# Fitting a minibinder to molybdenum cofactor guanylyltransferase

A loop phenylalanine sits at the heart of this site on molybdenum cofactor guanylyltransferase from Alphaproteobacteria, beside a helix bearing both hydrophobic and charged side chains. Our binder, 87 residues long, meets it mainly with its first and third helices. Nothing here is measured: structures and binding effects alike are computational predictions.

Target sequence: MIGCVLLAGGKSSRMNSVDKTLLEIYGHSLLSIILNKLELDKNKIVLNTNREPEIFKQYKLNIIKDSLPNHQGPLAGILSGLEWFDKQNMNFEWIVSIPIDTPFFPKNLIRKLYDETIKKNKLIGVAKSNGRNHPVFSIWHISIKKPLIKALNSNIRKIDLFTKTYTPVEVEFKSSVDQFFNINTPEDLEIAKKMYKESHL

Starting binder: SSSSSSSSGDSAAAKRRLRRLARVVMFQFLGDGSEAAEEYAKKVDEAVKTLSKKEAIKEVERLFREALEEKAKENGLSVDEYFEKLQ

Computed backbone of the complex, before any changes:
């Protein structure tokens, strides 16, 4: 089975402390867009956040924190997903990582990441579009858990530095638009909110 | 009141981000390769080229709503019904 870990950044990582309040207000909209797009059973999805779980309880998702001290970027979140799914009695062999600040990713993301990675007999697959890798959009075999623990304990924090030794599959997603556009400023959020809110009214 | 806000350089970069955001949002709700999505993408490109950032944002929002209203009408749905169907 394929599990999915949604990476919701902590208060200091991708947005400044002012953006903490904006993430609490608009994180619901971003997460809603992602969950509707995935169309997965909630037992196949975990939300990784260092925020208090009550903020996200309305989505009835399993919520997990990083198992390591100090928030250390996407590798720590990916590890938390690998650990959580490995404990489930549902035989999860593959975990897909998705950042919540990039809600417009392709609908076929998970299927294409899985199919191409299996086809190439690799343990890691990474999304690529328009000549750029998007390493946080990635698929991981459950066997990566133990090596990843060792790497994080050795202060390897950059995802590309870890994955390069596994010769990851670069999975191409072609589009006329930037489906991997990340919402990472208050202005980005405000513009997306106005378009999204005006569409509902 | 702050003079730390960037000038023309940041405005150009900010308008390029606006173009990318507007196009992907329109793509998500109007569909990939649809005639409507391509028509409004061209209008977004024109707005970003010709308008100030502030005016371009307002125009992009107007264009997006116009596109959804038109598509909802073509399908005999309210905007809310059509929007829910796309999600």

Each step makes substitutions in the working design, the best binder so far. Residues numbered above 100 all belong to the target.

## 1. Lys53 to Tyr

What is Lys53 to Tyr likely to do to binding? Likely very little, so the working design stands. In helix 3, the lysine forms a salt bridge with the target's Glu187. Tyrosine hydrogen-bonds to that glutamate and rests against it, apparently an even trade, although the binder's Val60 loses contact with Met195.

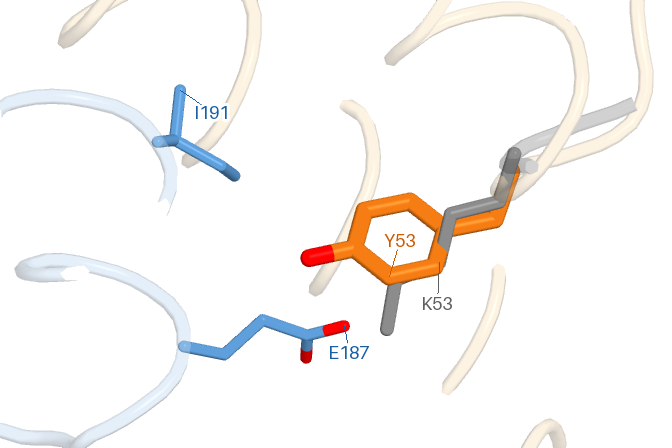
Lys53 to Tyr, with the old side chain gray, the new one orange, and the target's Glu187 and Ile191 blue. Here and below, any dashes link polar atoms that lie close in one sampled model; the text goes by what most predictions agree on, which may be fewer bonds.

## 2. Val24 to Leu, Gln28 to Glu, Phe83 to Met

Should we worry that Val24 to Leu, Gln28 to Glu and Phe83 to Met might wreck binding? Yes, it is predicted to worsen greatly. Val24 and Gln28 both lie against the target's Phe104, while Phe83, in helix 4, meets Tyr196, Ser199 and His200. The variant cannot be placed reliably. Extra bulk or charge near Phe104 may be responsible, but no single substitution can be blamed.

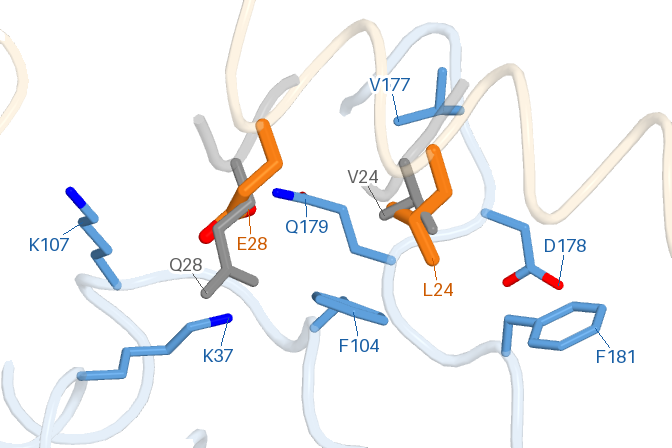
Val24 to Leu and Gln28 to Glu near the target's Lys37, Phe104 and Asp178.

## 3. Leu21 to Tyr

Could you say whether Leu21 to Tyr is a favourable change? It is predicted to be strongly unfavourable. Leu21 reaches from helix 1 into a pocket lined by the target's Phe104, Phe181, Asp188 and Ile191. With tyrosine no convincing complex emerges, suggesting that the pocket suits leucine's shape and nonpolar surface better than a large ring with a hydroxyl.

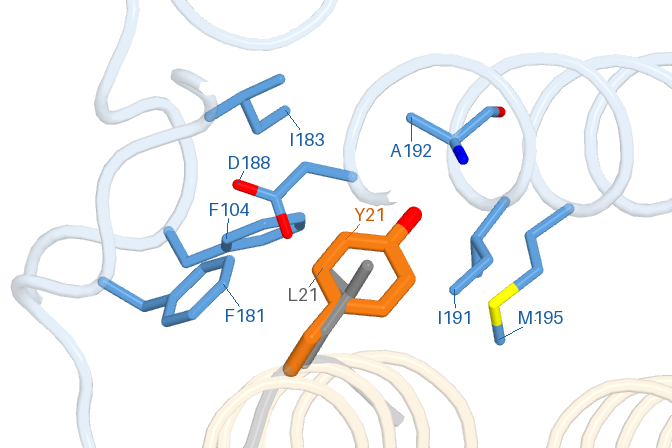
Leu21 to Tyr among the target's Phe104, Phe181, Asp188 and Ile191.

## 4. Leu21 to Asn, Ala22 to Trp, Gln87 to Asn

What are Leu21 to Asn, Ala22 to Trp and Gln87 to Asn likely to do to binding? Likely diminish it sharply, leaving the binder's placement uncertain. Beforehand, Ala22 only grazes the target's Met195, and the terminal Gln87 hydrogen-bonds to Tyr196. A polar amide in leucine's pocket is a plausible cause, though the other substitutions may contribute.

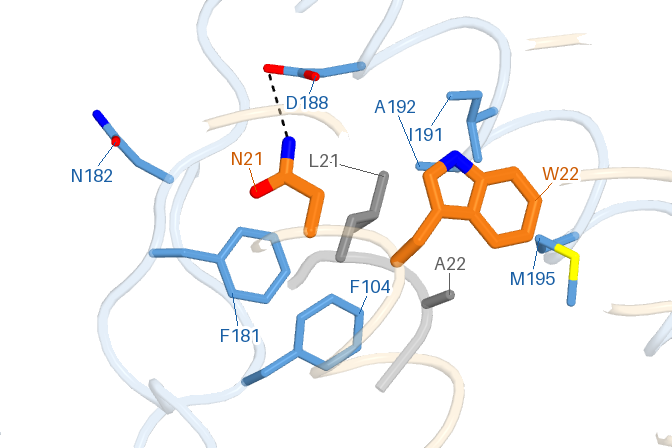
Leu21 to Asn and Ala22 to Trp near the target's Phe104, Phe181 and Met195.

## 5. Arg17 to Tyr, Gln28 to Tyr, Ile57 to Thr

Is there reason to fear Arg17 to Tyr, Gln28 to Tyr and Ile57 to Thr? Yes, predicted binding is far worse, with no dependable bound structure. Together they remove the charge that pairs with the target's Asp188, add bulk beside Phe104, and put a smaller, polar residue by Ile191. Any of these could matter.

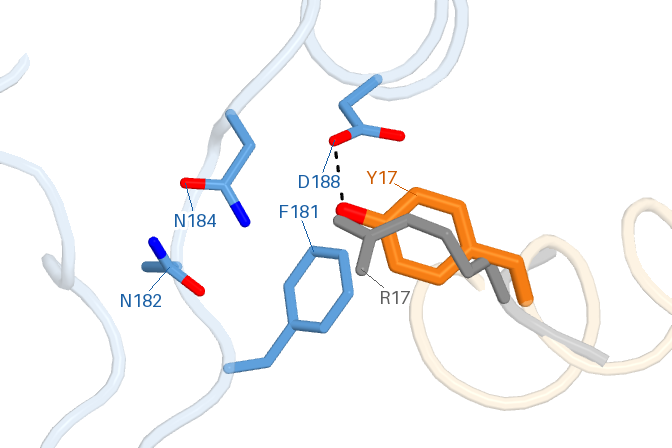
Arg17 to Tyr beside the target's Phe181, Asn182 and Asp188.

## 6. Arg20 to Asp, Ala22 to Lys, Leu68 to Asn

Would Arg20 to Asp, Ala22 to Lys and Leu68 to Asn favour binding? No, the prediction is very unfavourable. Arg20 forms a salt bridge with the target's Asp178 and leans on Phe181, while Leu68 touches Ser199. An aspartate might repel Asp178, but with three substitutions and no trustworthy geometry, that remains a guess.

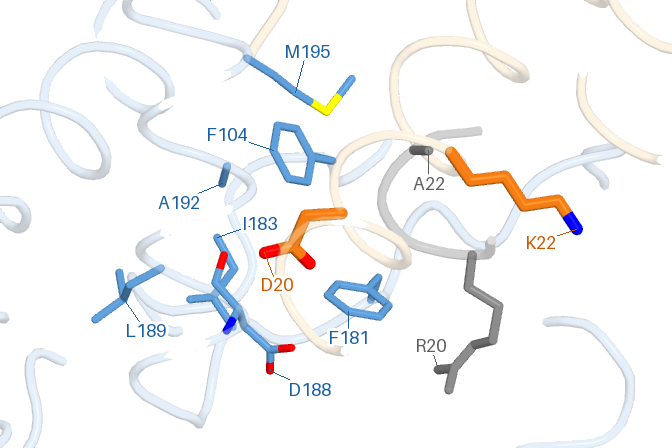
Arg20 to Asp and Ala22 to Lys, laid onto the earlier design's pose, with the target's Phe104, Phe181 and Met195.

## 7. Glu61 to Ile, Leu68 to Val, Phe83 to Met

How are Glu61 to Ile, Leu68 to Val and Phe83 to Met likely to affect binding? They likely enhance it, and all three enter the working design. Ile61 keeps the glutamate's contact with the target's Lys194 and adds Glu198. Val68 lets go of Ser199, Met83 retains only Ser199 among the phenylalanine's partners, and the binder's Val25 gains Tyr196.

Replacing a negative charge near Glu198 with hydrocarbon may help, though the credit belongs to the set. Met83 also appears in step 2, a reminder that a losing combination does not condemn each member.

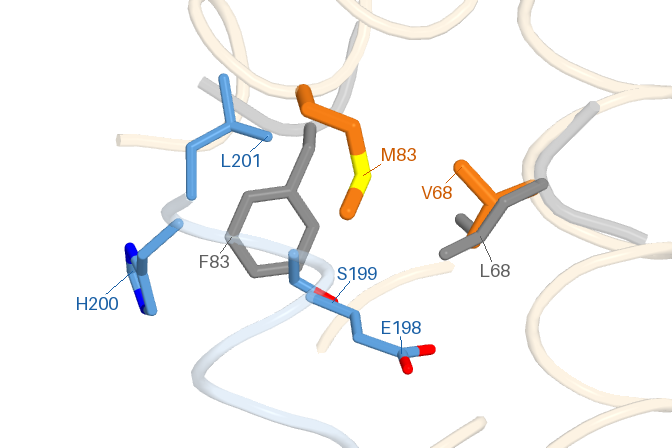
Phe83 to Met and Leu68 to Val near the target's Ser199 and His200, with the old binder laid onto the new pose.

## 8. Arg20 to Leu, Ile61 to Lys, Arg65 to Asp

Might Arg20 to Leu, Ile61 to Lys and Arg65 to Asp spoil binding? Yes, it is predicted to fall steeply. Leu20 still touches the target's Phe181 but cannot bridge to Asp178. Lys61 trades packing against Lys194 and Glu198 for a salt bridge with the latter, and Asp65 loses the arginine's faint contact there. A new salt bridge evidently need not repay what is lost around it.

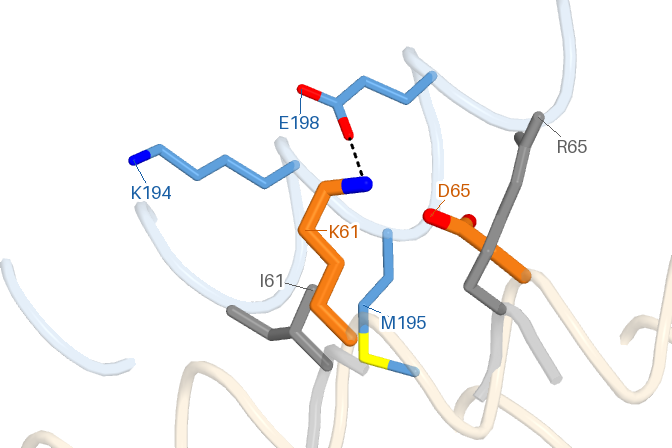
Ile61 to Lys and Arg65 to Asp opposite the target's Lys194, Met195 and Glu198.

## 9. Leu21 to Pro, Ile57 to Thr, Gln87 to Asn

Are Leu21 to Pro, Ile57 to Thr and Gln87 to Asn favourable together? No, modelled binding is much poorer and the complex is uncertain. Leu21 and Ile57 both cover the target's Ile191, whereas Gln87 by now just brushes His200. Proline probably fills the pocket badly and, lacking a backbone NH, may distort helix 1, though its effect is not isolated.

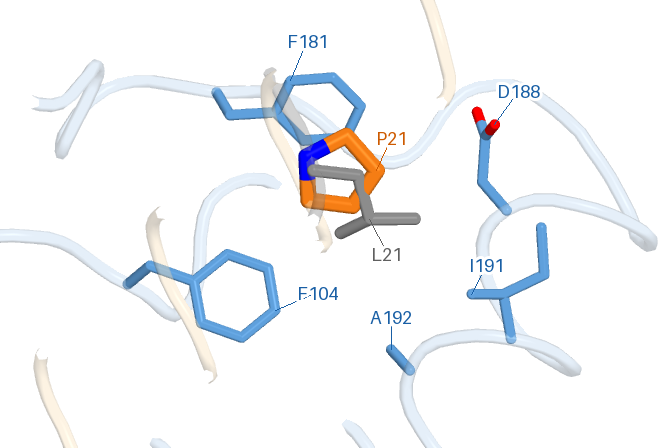
Leu21 to Pro, laid onto the earlier design's pose, among the target's Phe104, Phe181 and Ile191.

## 10. Ser1 to Gly, Ser5 to Gly, Lys53 to Tyr

What should we expect from Ser1 to Gly, Ser5 to Gly and Lys53 to Tyr? Likely no real change in binding, so none is kept. Positions 1 and 5 make no lasting contact before or after, and Tyr53 again replaces the salt bridge to the target's Glu187 with a hydrogen bond and packing.

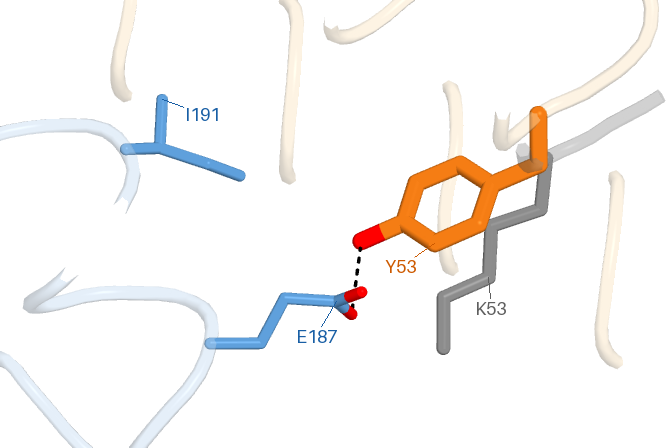
Lys53 to Tyr beside the target's Glu187 and Ile191.

## 11. Arg65 to Lys

Should Arg65 to Lys worry us? No, it is predicted to leave binding alone, and arginine stays. Both side chains are positive and only skim the target's Glu198, so there seems little to choose between them.

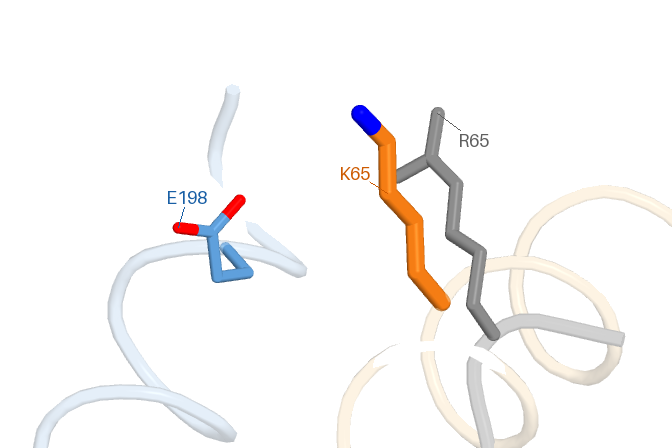
Arg65 to Lys near the target's Glu198.

## 12. Val24 to Asn

Could Val24 to Asn be favourable for binding? No, it is computed to be unfavourable. Valine sits against the target's Phe104 and Asp178. Asparagine touches Phe104 and Val177 and hydrogen-bonds to the Asp178 backbone, while the binder's Val25 loses Tyr196. The new bond probably fails to cover the cost of taking an amide out of water.

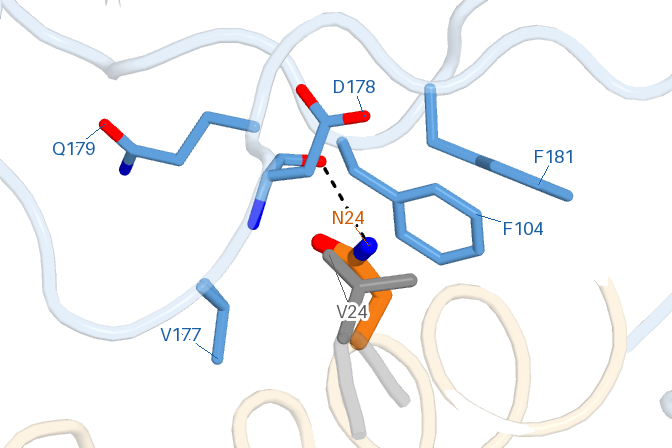
Val24 to Asn with the target's Phe104, Val177 and Asp178.

## 13. Leu21 to Ser

What is Leu21 to Ser likely to do to binding? Likely weaken it severely, with no clear bound arrangement left. Small, polar serine presumably cannot replace leucine between the target's Phe104, Phe181 and Ile191. Taken with the tyrosine of step 3, this suggests that the pocket needs a hydrophobic side chain of matching size.

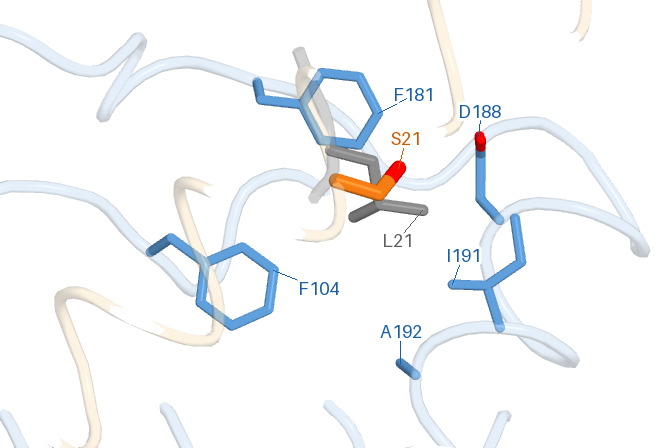
Leu21 to Ser among the target's Phe104, Phe181 and Ile191.

## 14. Phe27 to Ala

Need we fear that Phe27 to Ala will wreck binding? No, the prediction hardly moves, and the working design keeps phenylalanine. Alanine holds on to the target's Val177 but loses Gln179. Elsewhere, the binder's Asp32 gains a hydrogen bond to Ser175, and its Met83 shifts from Ser199 to Tyr196. Either the ring adds little or these adjustments make up for it.

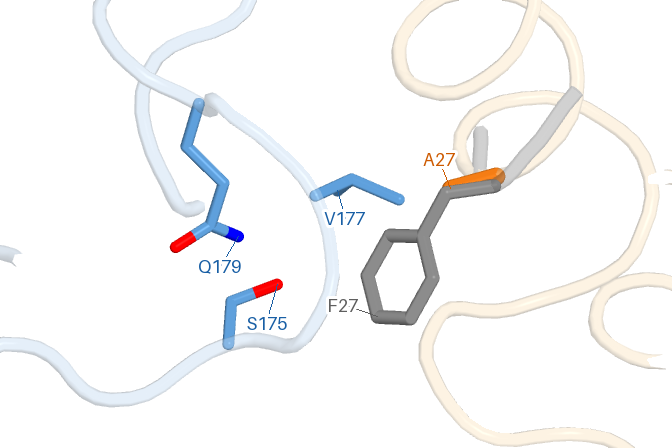
Phe27 to Ala beside the target's Ser175, Val177 and Gln179.

## 15. Arg17 to Ser

Would you call Arg17 to Ser a favourable change? No, binding is predicted to be weaker. Arginine lies along the target's Phe181 and Asn184, hydrogen-bonds to the Asn182 backbone and forms a salt bridge with Asp188. Serine scarcely reaches Phe181 or Asp188, so the lost length and charge probably explain the decline.

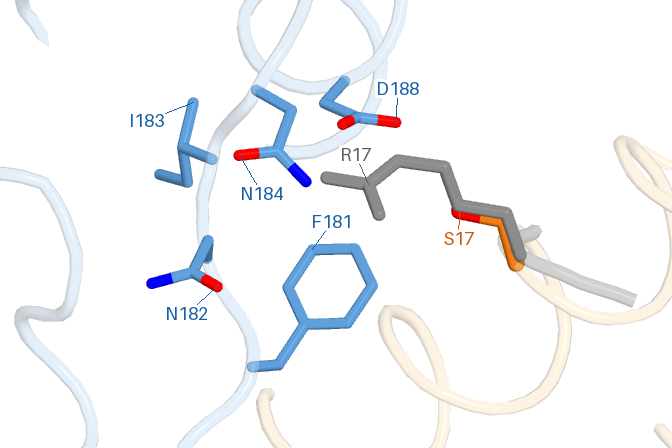
Arg17 to Ser with the target's Phe181, Asn182, Asn184 and Asp188.

## 16. Val25 to Met

What is Val25 to Met likely to do to binding? Likely enhance it, and methionine joins the working design. It meets the same target residues as valine, Phe104, Met195 and Tyr196, so its partners alone do not explain the gain. The longer, flexible chain may fill the space between them better.

Other binder residues adjust too: Leu21 exchanges Asp188 for Ala192, Ile61 gains Ile191, Met83 moves from Ser199 to Tyr196, and Arg23 loses its hydrogen bond to the Ser176 backbone.

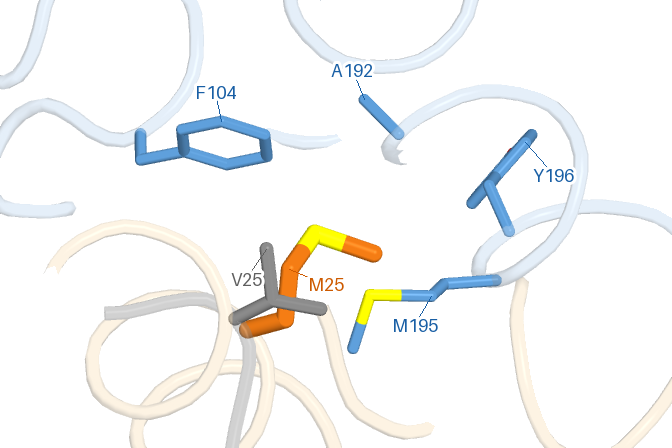
Val25 to Met among the target's Phe104, Ala192, Met195 and Tyr196.

## What this target wants

The best design carries Val25 to Met, Glu61 to Ile, Leu68 to Val and Phe83 to Met. It is predicted to bind far better than the start, with a confidently modelled interface.

Final binder: SSSSSSSSGDSAAAKRRLRRLARVMMFQFLGDGSEAAEEYAKKVDEAVKTLSKKEAIKEVIRLFREAVEEKAKENGLSVDEYMEKLQ

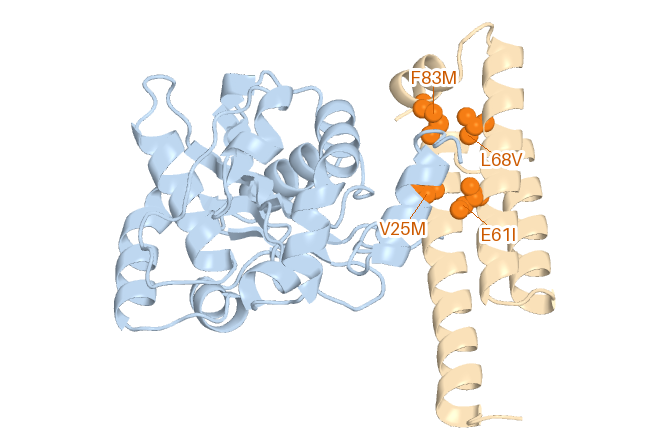
The final complex, with the target pale blue, the binder pale orange, and side chains that differ from the start as orange spheres.

The predictions favour a nonpolar face on helix 1 around the target's Phe104: leucine at 21, valine at 24 and methionine at 25. Beside it, they favour long, positive side chains, with Arg17 reaching Asp188 and Arg20 reaching Asp178. On helix 3, isoleucines at 57 and 61 appear to suit the surface around Ile191. The evidence for positions 20, 57 and 61 comes only from combined substitutions.

Binder positions 1, 5, 27, 53 and 65 look more forgiving, at least for the neutral substitutions seen here. The changes to avoid, on these predictions, are a polar residue at 24, loss of either salt-bridging arginine and, above all, a bulky or polar replacement for Leu21.